# Changes to a minibinder against FlgA

The target was the flagella basal body P-ring formation protein FlgA from Sphingomonadales.

Target sequence: MGVLFALALLGAGPAAPAEDVQVAVLAHPVEKGTRLERSDFESEARAPAAARGTLSAEDAAGMEAARNLTAGMTVRRSDLMKPQLVKRGEPVTVRIVSGALVITASGRALNGGGQGEMVRVVTNATNRTLDGTIEGSGAVRIAAP

Starting binder sequence: SEEEERKRAVNVVGLIYMEVLKEYRRNGGKLSRAYLRKAVRVMRAFLKDYPDVLAYLEGDDDQ

Modelled complex:
């Protein structure tokens, strides 16, 4: 009964990985704040463990990079943020709507943000600050209480 | 702060007032009753929590 018999059984290698999956990876670097498109991705085979929690090109498209991203990386939800629809200093249109009453004013955003986020605006007509909610690109709504 | 919220509500009412004046001038010095009623309702809604400001706007202090 030799020690060599036991060592031969211990030398068995790991199971071969035969189940690589196709995942989306970035085809090029993406700077923080850049809106992602489906065309920014290509498909690559990765081990299932490396694929976990990665987003498809479809799920990432339309979001913005929350940080600088590198070519060849997979993308996770934490790498993305809401599209920025208003930027600090940007001209905006403010709307107050109540039935047939529509009030529209020009102004400038004092902070940036995405859909549904709060924004402070200085209106051109009054030079006063108002608080509103971003409802689209350069578009701010003030809800009647 | 509560003072800042009050100031922002007053600023919205000021913007509404300016728009009402613009509509008045555009219509040759006339406004429909429905338009005025709606504008007043909206301004009062923004000032709901500031009755002192409402009193100034409506002239209640002028006895």
């Amino acid at each position: 009964m030799g020690v060599l018999f036991a060592l031969a059984l211990l030398g068995a290698g790991p199971a071969a990985p035969a189940e690589d999956v196709q995942v989306a990876v970035l085809a090029h670097p993406v700077e923080k704040g850049t809106r992602l498109e489906r065309s920014d991705f290509e498909s690559e085979a990765r081990a299932p463990a490396a694929a976990r929690g990665t987003l498809s090109a479809e799920d990432a498209a339309g979001m913005e990079a929350a940080r600088n991203l590198t070519a060849g990386m997979t993308v996770r939800r934490s790498d993305l943020m809401k599209p920025q629809l208003v930027k600090r200093g940007e001209p905006v249109t403010v709307r107050i709507v109540s039935g047939a009453l529509v009030i529209t004013a020009s102004g400038r955003a004092l902070n940036g943000g995405g859909q549904g986020e709060m924004v402070r605006v200085v209106t051109n007509a009054t030079n006063r600050t108002l608080d509103g909610t971003i409802e689209g690109s350069g578009a701010v709504r003030i809800a009647a209480p | 702060s509560e003072e800042e919220e009050r100031k922002r509500a007053v600023n919205v009412v000021g913007l509404i007032y300016m728009e009402v004046l613009k509509e008045y001038r555009r219509n040759g010095g006339k406004l429909s009753r429905a338009y005025l009623r709606k504008a007043v309702r909206v301004m009062r809604a923004f000032l709901k929590d500031y009755p002192d400001v409402l009193a100034y706007l409506e002239g209640d202090d002028d006895q």

All structures and binding effects described here were predicted by computation, and none was measured.

1. The first variant combined Arg8→Glu, Lys38→Phe and Phe46→Leu. On binder helix 1, Arg8 had formed a salt bridge with target Asp131, close to target Arg120. On helix 2, Lys38 had touched target Ser98 and Leu101, and Phe46 target Ile142, Ala144 and Pro145. The prediction: a far worse binder. No reliable bound arrangement emerged, so the starting design remained the baseline. Placing an acid beside Asp131 or removing the ring at position 46 may have contributed.

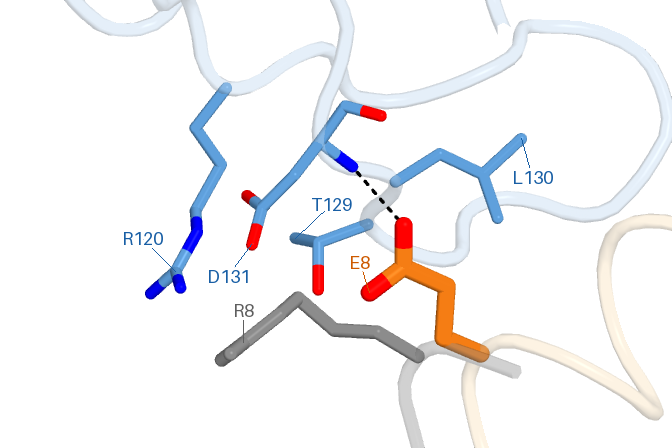
Arg8→Glu, with the old side chain gray, the new one orange, and target residues including Arg120 and Asp131 blue. Only one of the repeated predictions is pictured each time, with dashes for its possible hydrogen bonds; a bond that most other predictions lack is treated as absent in the text.

2. Next came Val12→Gly, Glu19→Trp and Phe46→Tyr. On helix 1, Val12 had rested against target Leu130 and Ile142, and Glu19 against target Ile103, while Phe46 had met the target's C-terminal residues. In this variant, the predicted interaction was greatly weakened, and the baseline stood. The binder's placement became uncertain. Glycine removes a nonpolar side chain and tends to destabilize helices, making it a plausible but unproven cause.

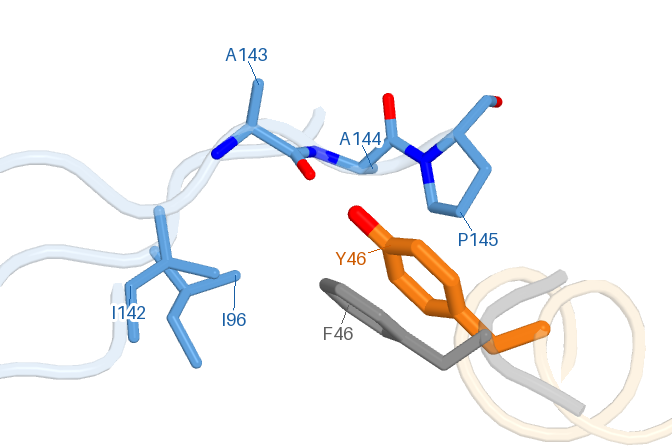
Phe46→Tyr, overlaid on the earlier pose, near target Ile96, Ile142 and Pro145.

3. Consider Ile16→Trp, Val42→Tyr and Ala45→Phe, at binder positions that had touched target Ile96, Leu101 and Pro145, respectively. Together they worsened predicted binding sharply and were dropped. The complex had no convincing geometry. Each change put a large ring in place of a smaller side chain, so crowding was a reasonable suspicion.

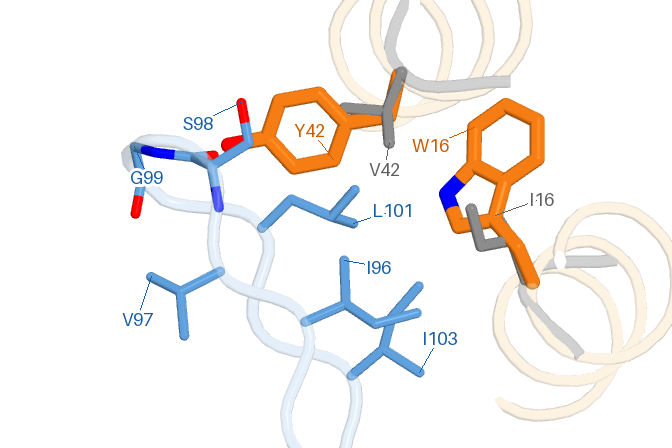
Val42→Tyr and Ile16→Trp, overlaid on the earlier pose, near target Ile96, Leu101 and Ile103.

4. Consider Asn11→Asp, Leu15→Asp and Phe46→Leu. On helix 1, Asn11 had lain against target Arg128 and hydrogen-bonded to the backbone of target Thr129, while Leu15 had touched target Ala105. Phe46 had covered the target's C-terminal patch. Relative to the baseline, predicted affinity was much lower, and the changes were discarded. No dependable pose remained. Aspartate cannot donate a side-chain hydrogen bond as asparagine can, and its charge is costly to bury, either of which could have mattered.

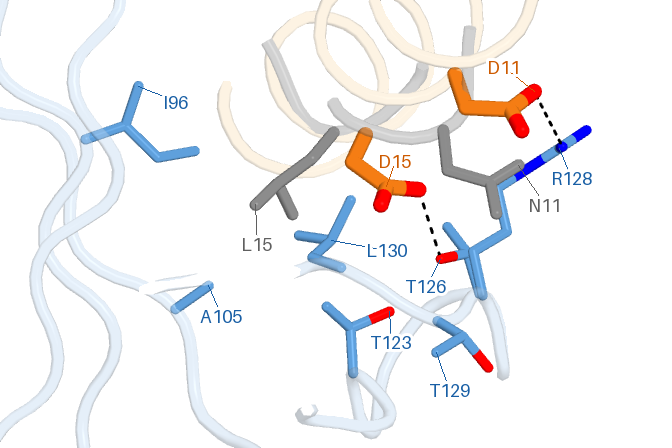
Leu15→Asp and Asn11→Asp near target Ala105, Arg128 and Thr129.

5. Leu15→Tyr, Ala39→Phe and Phe46→Lys altered the binder's contact with target Ala105, a glancing approach to target Leu101, and the packing around target Pro145, respectively. Upon these changes, the complex was predicted to form far less readily, and none was kept. Without a trustworthy structure, added bulk could not be distinguished from the cost of a charge on a nonpolar patch.

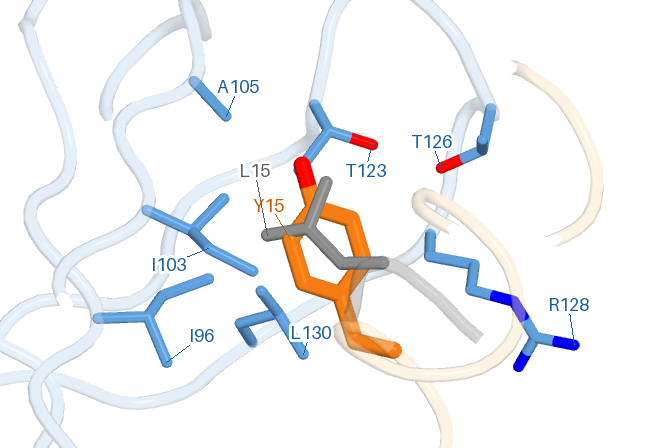
Leu15→Tyr near target Ala105, Thr123 and Leu130.

6. Another variant joined Asn11→Tyr, Lys38→Met and Ala39→Ile. Binder Asn11 had engaged target Arg128 and Thr129, Lys38 had met target Ser98 and Leu101, and Ala39 had only grazed that leucine. The computed result: a much worse binder, leaving the baseline unchanged. Its position on the target was unresolved. Losing the hydrogen bond to Thr129 was one possible reason.

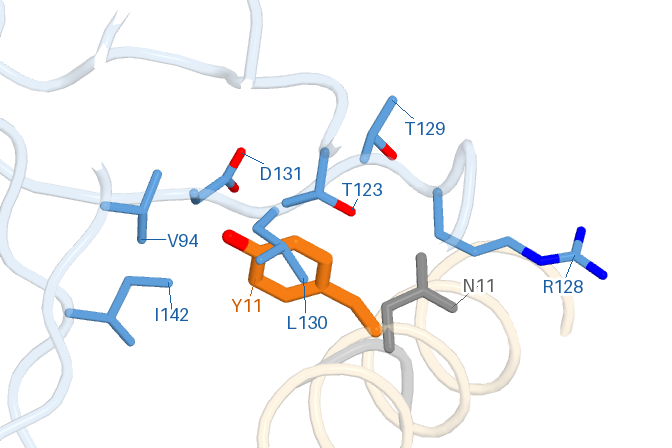
Asn11→Tyr, overlaid on the earlier pose, near target Arg128, Thr129 and Leu130.

7. Val42→Leu, Phe46→Tyr and Gly59→Asp came together. Val42 had touched target Leu101, and Phe46 target Ile142, Ala144 and Pro145; Gly59, on binder helix 3, had no lasting contact. In this variant, the predicted interaction was strengthened, and all three changes entered the baseline. Leu42 now reached target Ser98 and Pro145. Tyr46 lay against target Ile96, Ala144 and Pro145 and hydrogen-bonded to the backbone of target Ala143. Binder Leu15 also gained target Thr123, while Asp59 stayed unengaged. Tyrosine's hydroxyl may have added a polar anchor while preserving ring packing, although no change was isolated and the same tyrosine had not rescued variant 2.

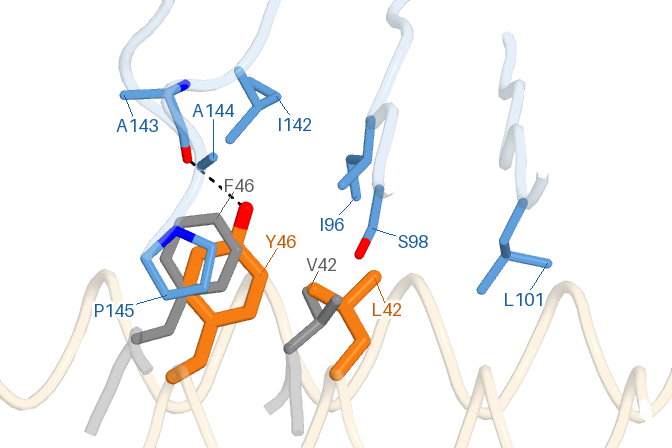
Phe46→Tyr and Val42→Leu near target Ile96, Ser98, Ala143 and Pro145.

8. Consider Leu42→Ile, which moved the branch point of the binder side chain touching target Ser98 and Pro145. It worsened predicted binding, so leucine stayed. Isoleucine met target Ser98, Leu101, Val102 and Ile103 but lost Pro145. Gaining neighbors was therefore not enough: reaching the proline may have mattered more, or branching near the backbone may have suited the helix less.

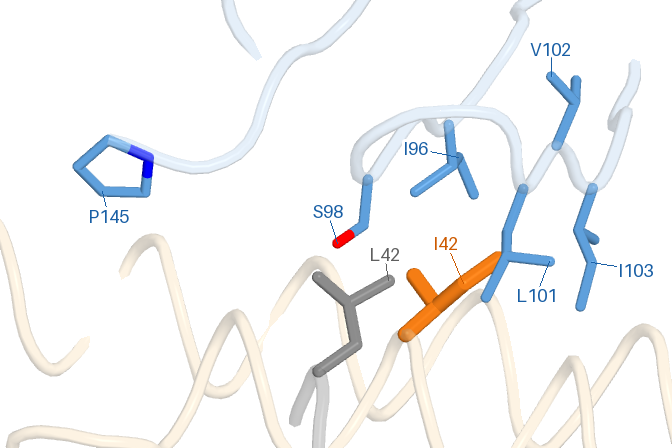
Leu42→Ile near target Ser98, Leu101, Ile103 and Pro145.

9. Consider Asn11→Trp, which replaced the binder amide beside target Arg128 and the Thr129 backbone. Against the baseline, expected affinity fell steeply, and asparagine was retained. No clear binding mode survived. This single change suggested that the site needed a compact, neutral hydrogen-bonding group, consistent with the earlier variants carrying aspartate or tyrosine there.

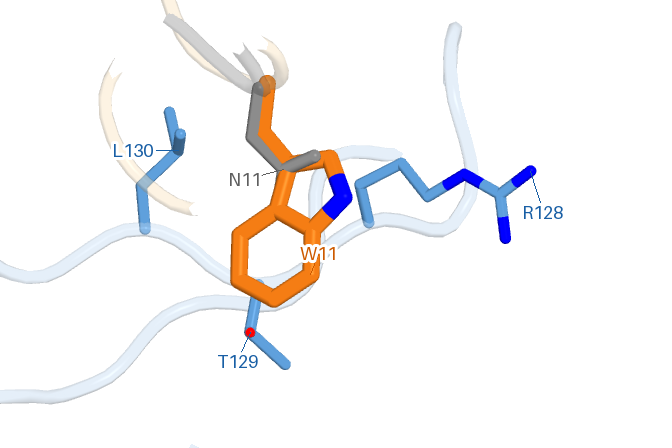
Asn11→Trp, overlaid on the earlier pose, near target Arg128, Thr129 and Leu130.

10. Tyr46→Ser shortened the binder residue that had contacted target Ile96, Ala144 and Pro145 and bonded to Ala143. Upon this change, the modelled complex formed far less readily, so tyrosine stayed. The binder could not be placed reliably. Serine kept a hydroxyl but probably lacked both the reach and the packing surface of tyrosine.

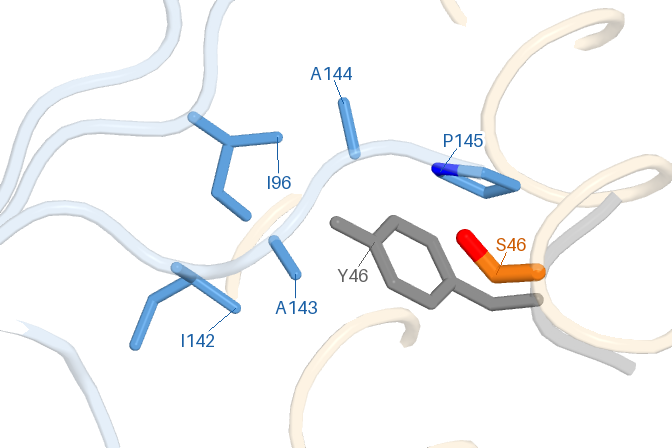
Tyr46→Ser near target Ile96, Ala143 and Pro145.

11. Tyr46→Val put a small nonpolar group where the binder's ring had met target Ile96 and the C-terminal loop. The prediction: a far worse binder, which was set aside. Its pose was uncertain. Nonpolar character alone apparently could not replace the ring, a reading that also fitted the variants containing Leu46.

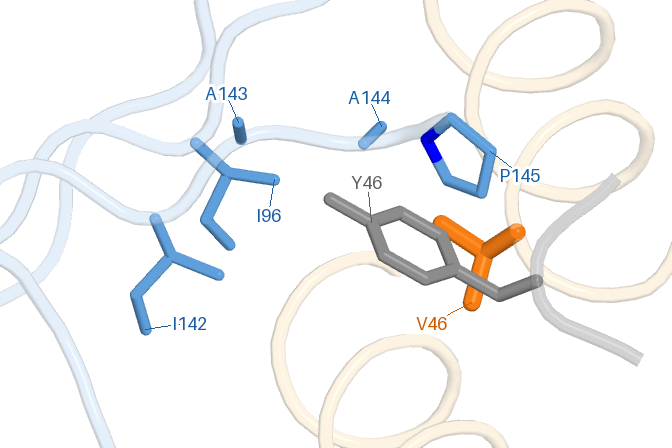
Tyr46→Val near target Ile96, Ala144 and Pro145.

12. Arg8→Pro, Leu15→Ala and Tyr35→Leu followed. Binder Arg8 had paired with target Asp131, Leu15 had touched target Ala105 and Thr123, and Tyr35, on helix 2, had leaned on target Leu101. In this variant, the computed interaction was severely weakened, and the baseline held. No credible complex remained. Proline could have distorted helix 1, and the smaller residues at 15 and 35 could have left gaps.

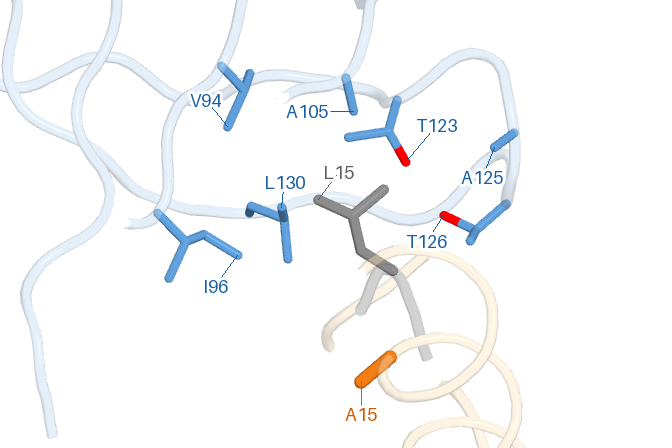
Leu15→Ala, overlaid on the earlier pose, near target Ala105, Thr123 and Leu130.

13. Consider Gly14→Ser, Glu19→Tyr and Leu54→Met. Binder Gly14 had just brushed target Thr126, Glu19 had touched target Ile103, and Leu54, on helix 3, had no persistent contact. The combination improved predicted binding and became the baseline. Tyr19 lay along target Ile103 and Thr104 and hydrogen-bonded to the backbone of target Val102. Ser14 only skimmed target Thr126 and Arg128, and Met54 stayed unengaged. The contacts pointed to tyrosine covering this strand better than glutamate, but replacing glycine might also have steadied the helix.

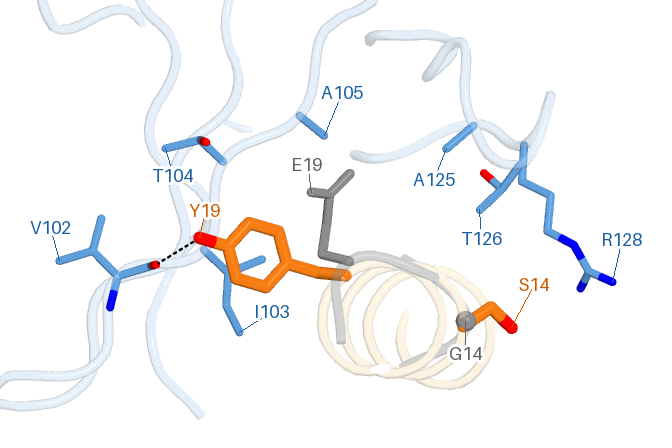
Glu19→Tyr and Gly14→Ser near target Val102, Ile103, Thr104 and Thr126.

14. Consider Asp49→Asn, in a binder loop with no regular target contact. Relative to the baseline, predicted affinity was about the same, and the change was not adopted. Asparagine found no steady partner either, which probably explained why removing the charge mattered little.

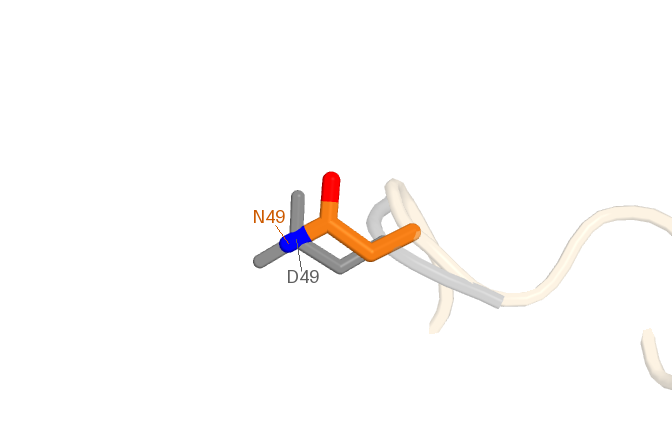
Asp49→Asn, with no target residue close enough to be drawn.

15. Arg8→Gln removed the binder charge that had paired with target Asp131 while sitting near the positive target Arg120. Upon this change, the complex was predicted to form more readily, and glutamine joined the baseline. Gln8 touched target Leu130 and Asp131 and hydrogen-bonded to the latter's backbone; binder Leu42 also picked up target Leu101. Relief from repulsion, together with the new bond, plausibly outweighed the lost salt bridge.

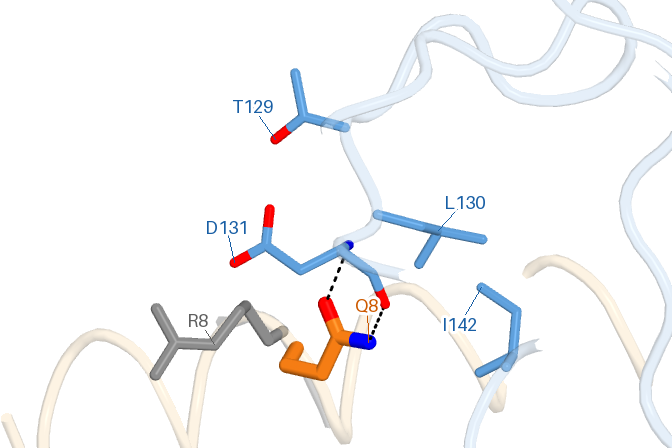
Arg8→Gln near target Leu130 and Asp131.

16. Gln8→Val, Leu15→Pro and Leu42→Glu were combined. Binder Gln8 had engaged target Leu130 and Asp131; Leu15, target Ala105, Thr123 and Thr126; and Leu42, target Ser98, Leu101 and Pro145. The computed outcome: a far worse binder, which was not kept. Its bound geometry was undetermined. A lost hydrogen bond, a proline within helix 1 and a charge among largely nonpolar neighbors were all possible causes.

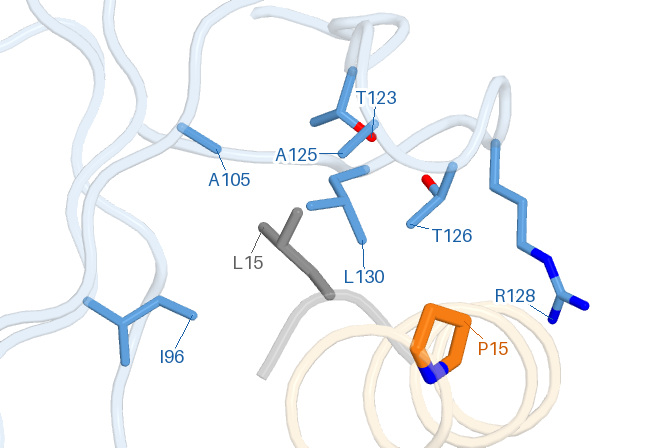
Leu15→Pro, overlaid on the earlier pose, near target Ala105, Thr123 and Thr126.

The best design was variant 15, carrying Arg8→Gln, Gly14→Ser, Glu19→Tyr, Val42→Leu, Phe46→Tyr, Leu54→Met and Gly59→Asp. It was predicted to bind far better than the starting design, with a confidently modelled interface in which binder Asn11 and Ser14 both hydrogen-bonded to target Arg128.

Final binder sequence: SEEEERKQAVNVVSLIYMYVLKEYRRNGGKLSRAYLRKAVRLMRAYLKDYPDVMAYLEDDDDQ

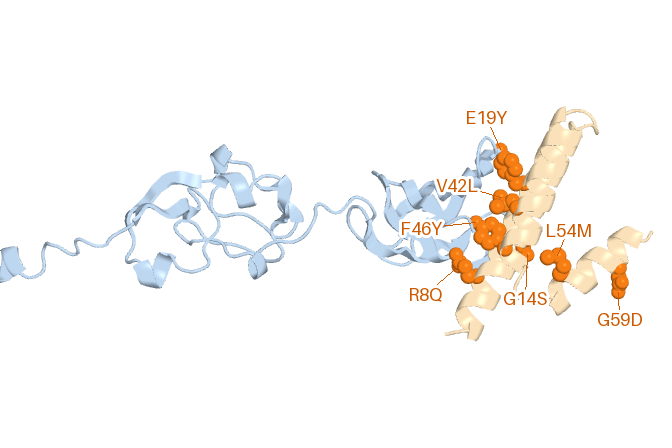
The whole final complex, with the target pale blue, the binder pale orange and side chains that differ from the start as orange spheres.

Overall, the predictions favored a binder that combined nonpolar packing with hydrogen bonds to the target's backbone. They preferred neutral amides at binder positions 8 and 11, facing target Asp131 and Thr129, and a large aromatic residue at 46, where tyrosine reached target Ala143. At 42, they preferred leucine, which touched target Pro145, over isoleucine. Single changes supported each of these preferences. Tyr19 and Ser14 were favored only as part of a group, and Met54 and Asp59 had no evident interface role.

Binder Val12, Leu15, Ile16, Tyr35 and Ala45 supplied the remaining packing, against target residues including Leu130, Ala105, Ile96, Leu101 and Pro145, respectively. The predictions argued most directly against shrinking position 46 or placing a bulky ring at 11. Less certainly, because the changes came in groups, they also disfavored charges at the nonpolar contacts, several enlarged side chains crowded at 16, 42 and 45, and new glycines or prolines in helix 1.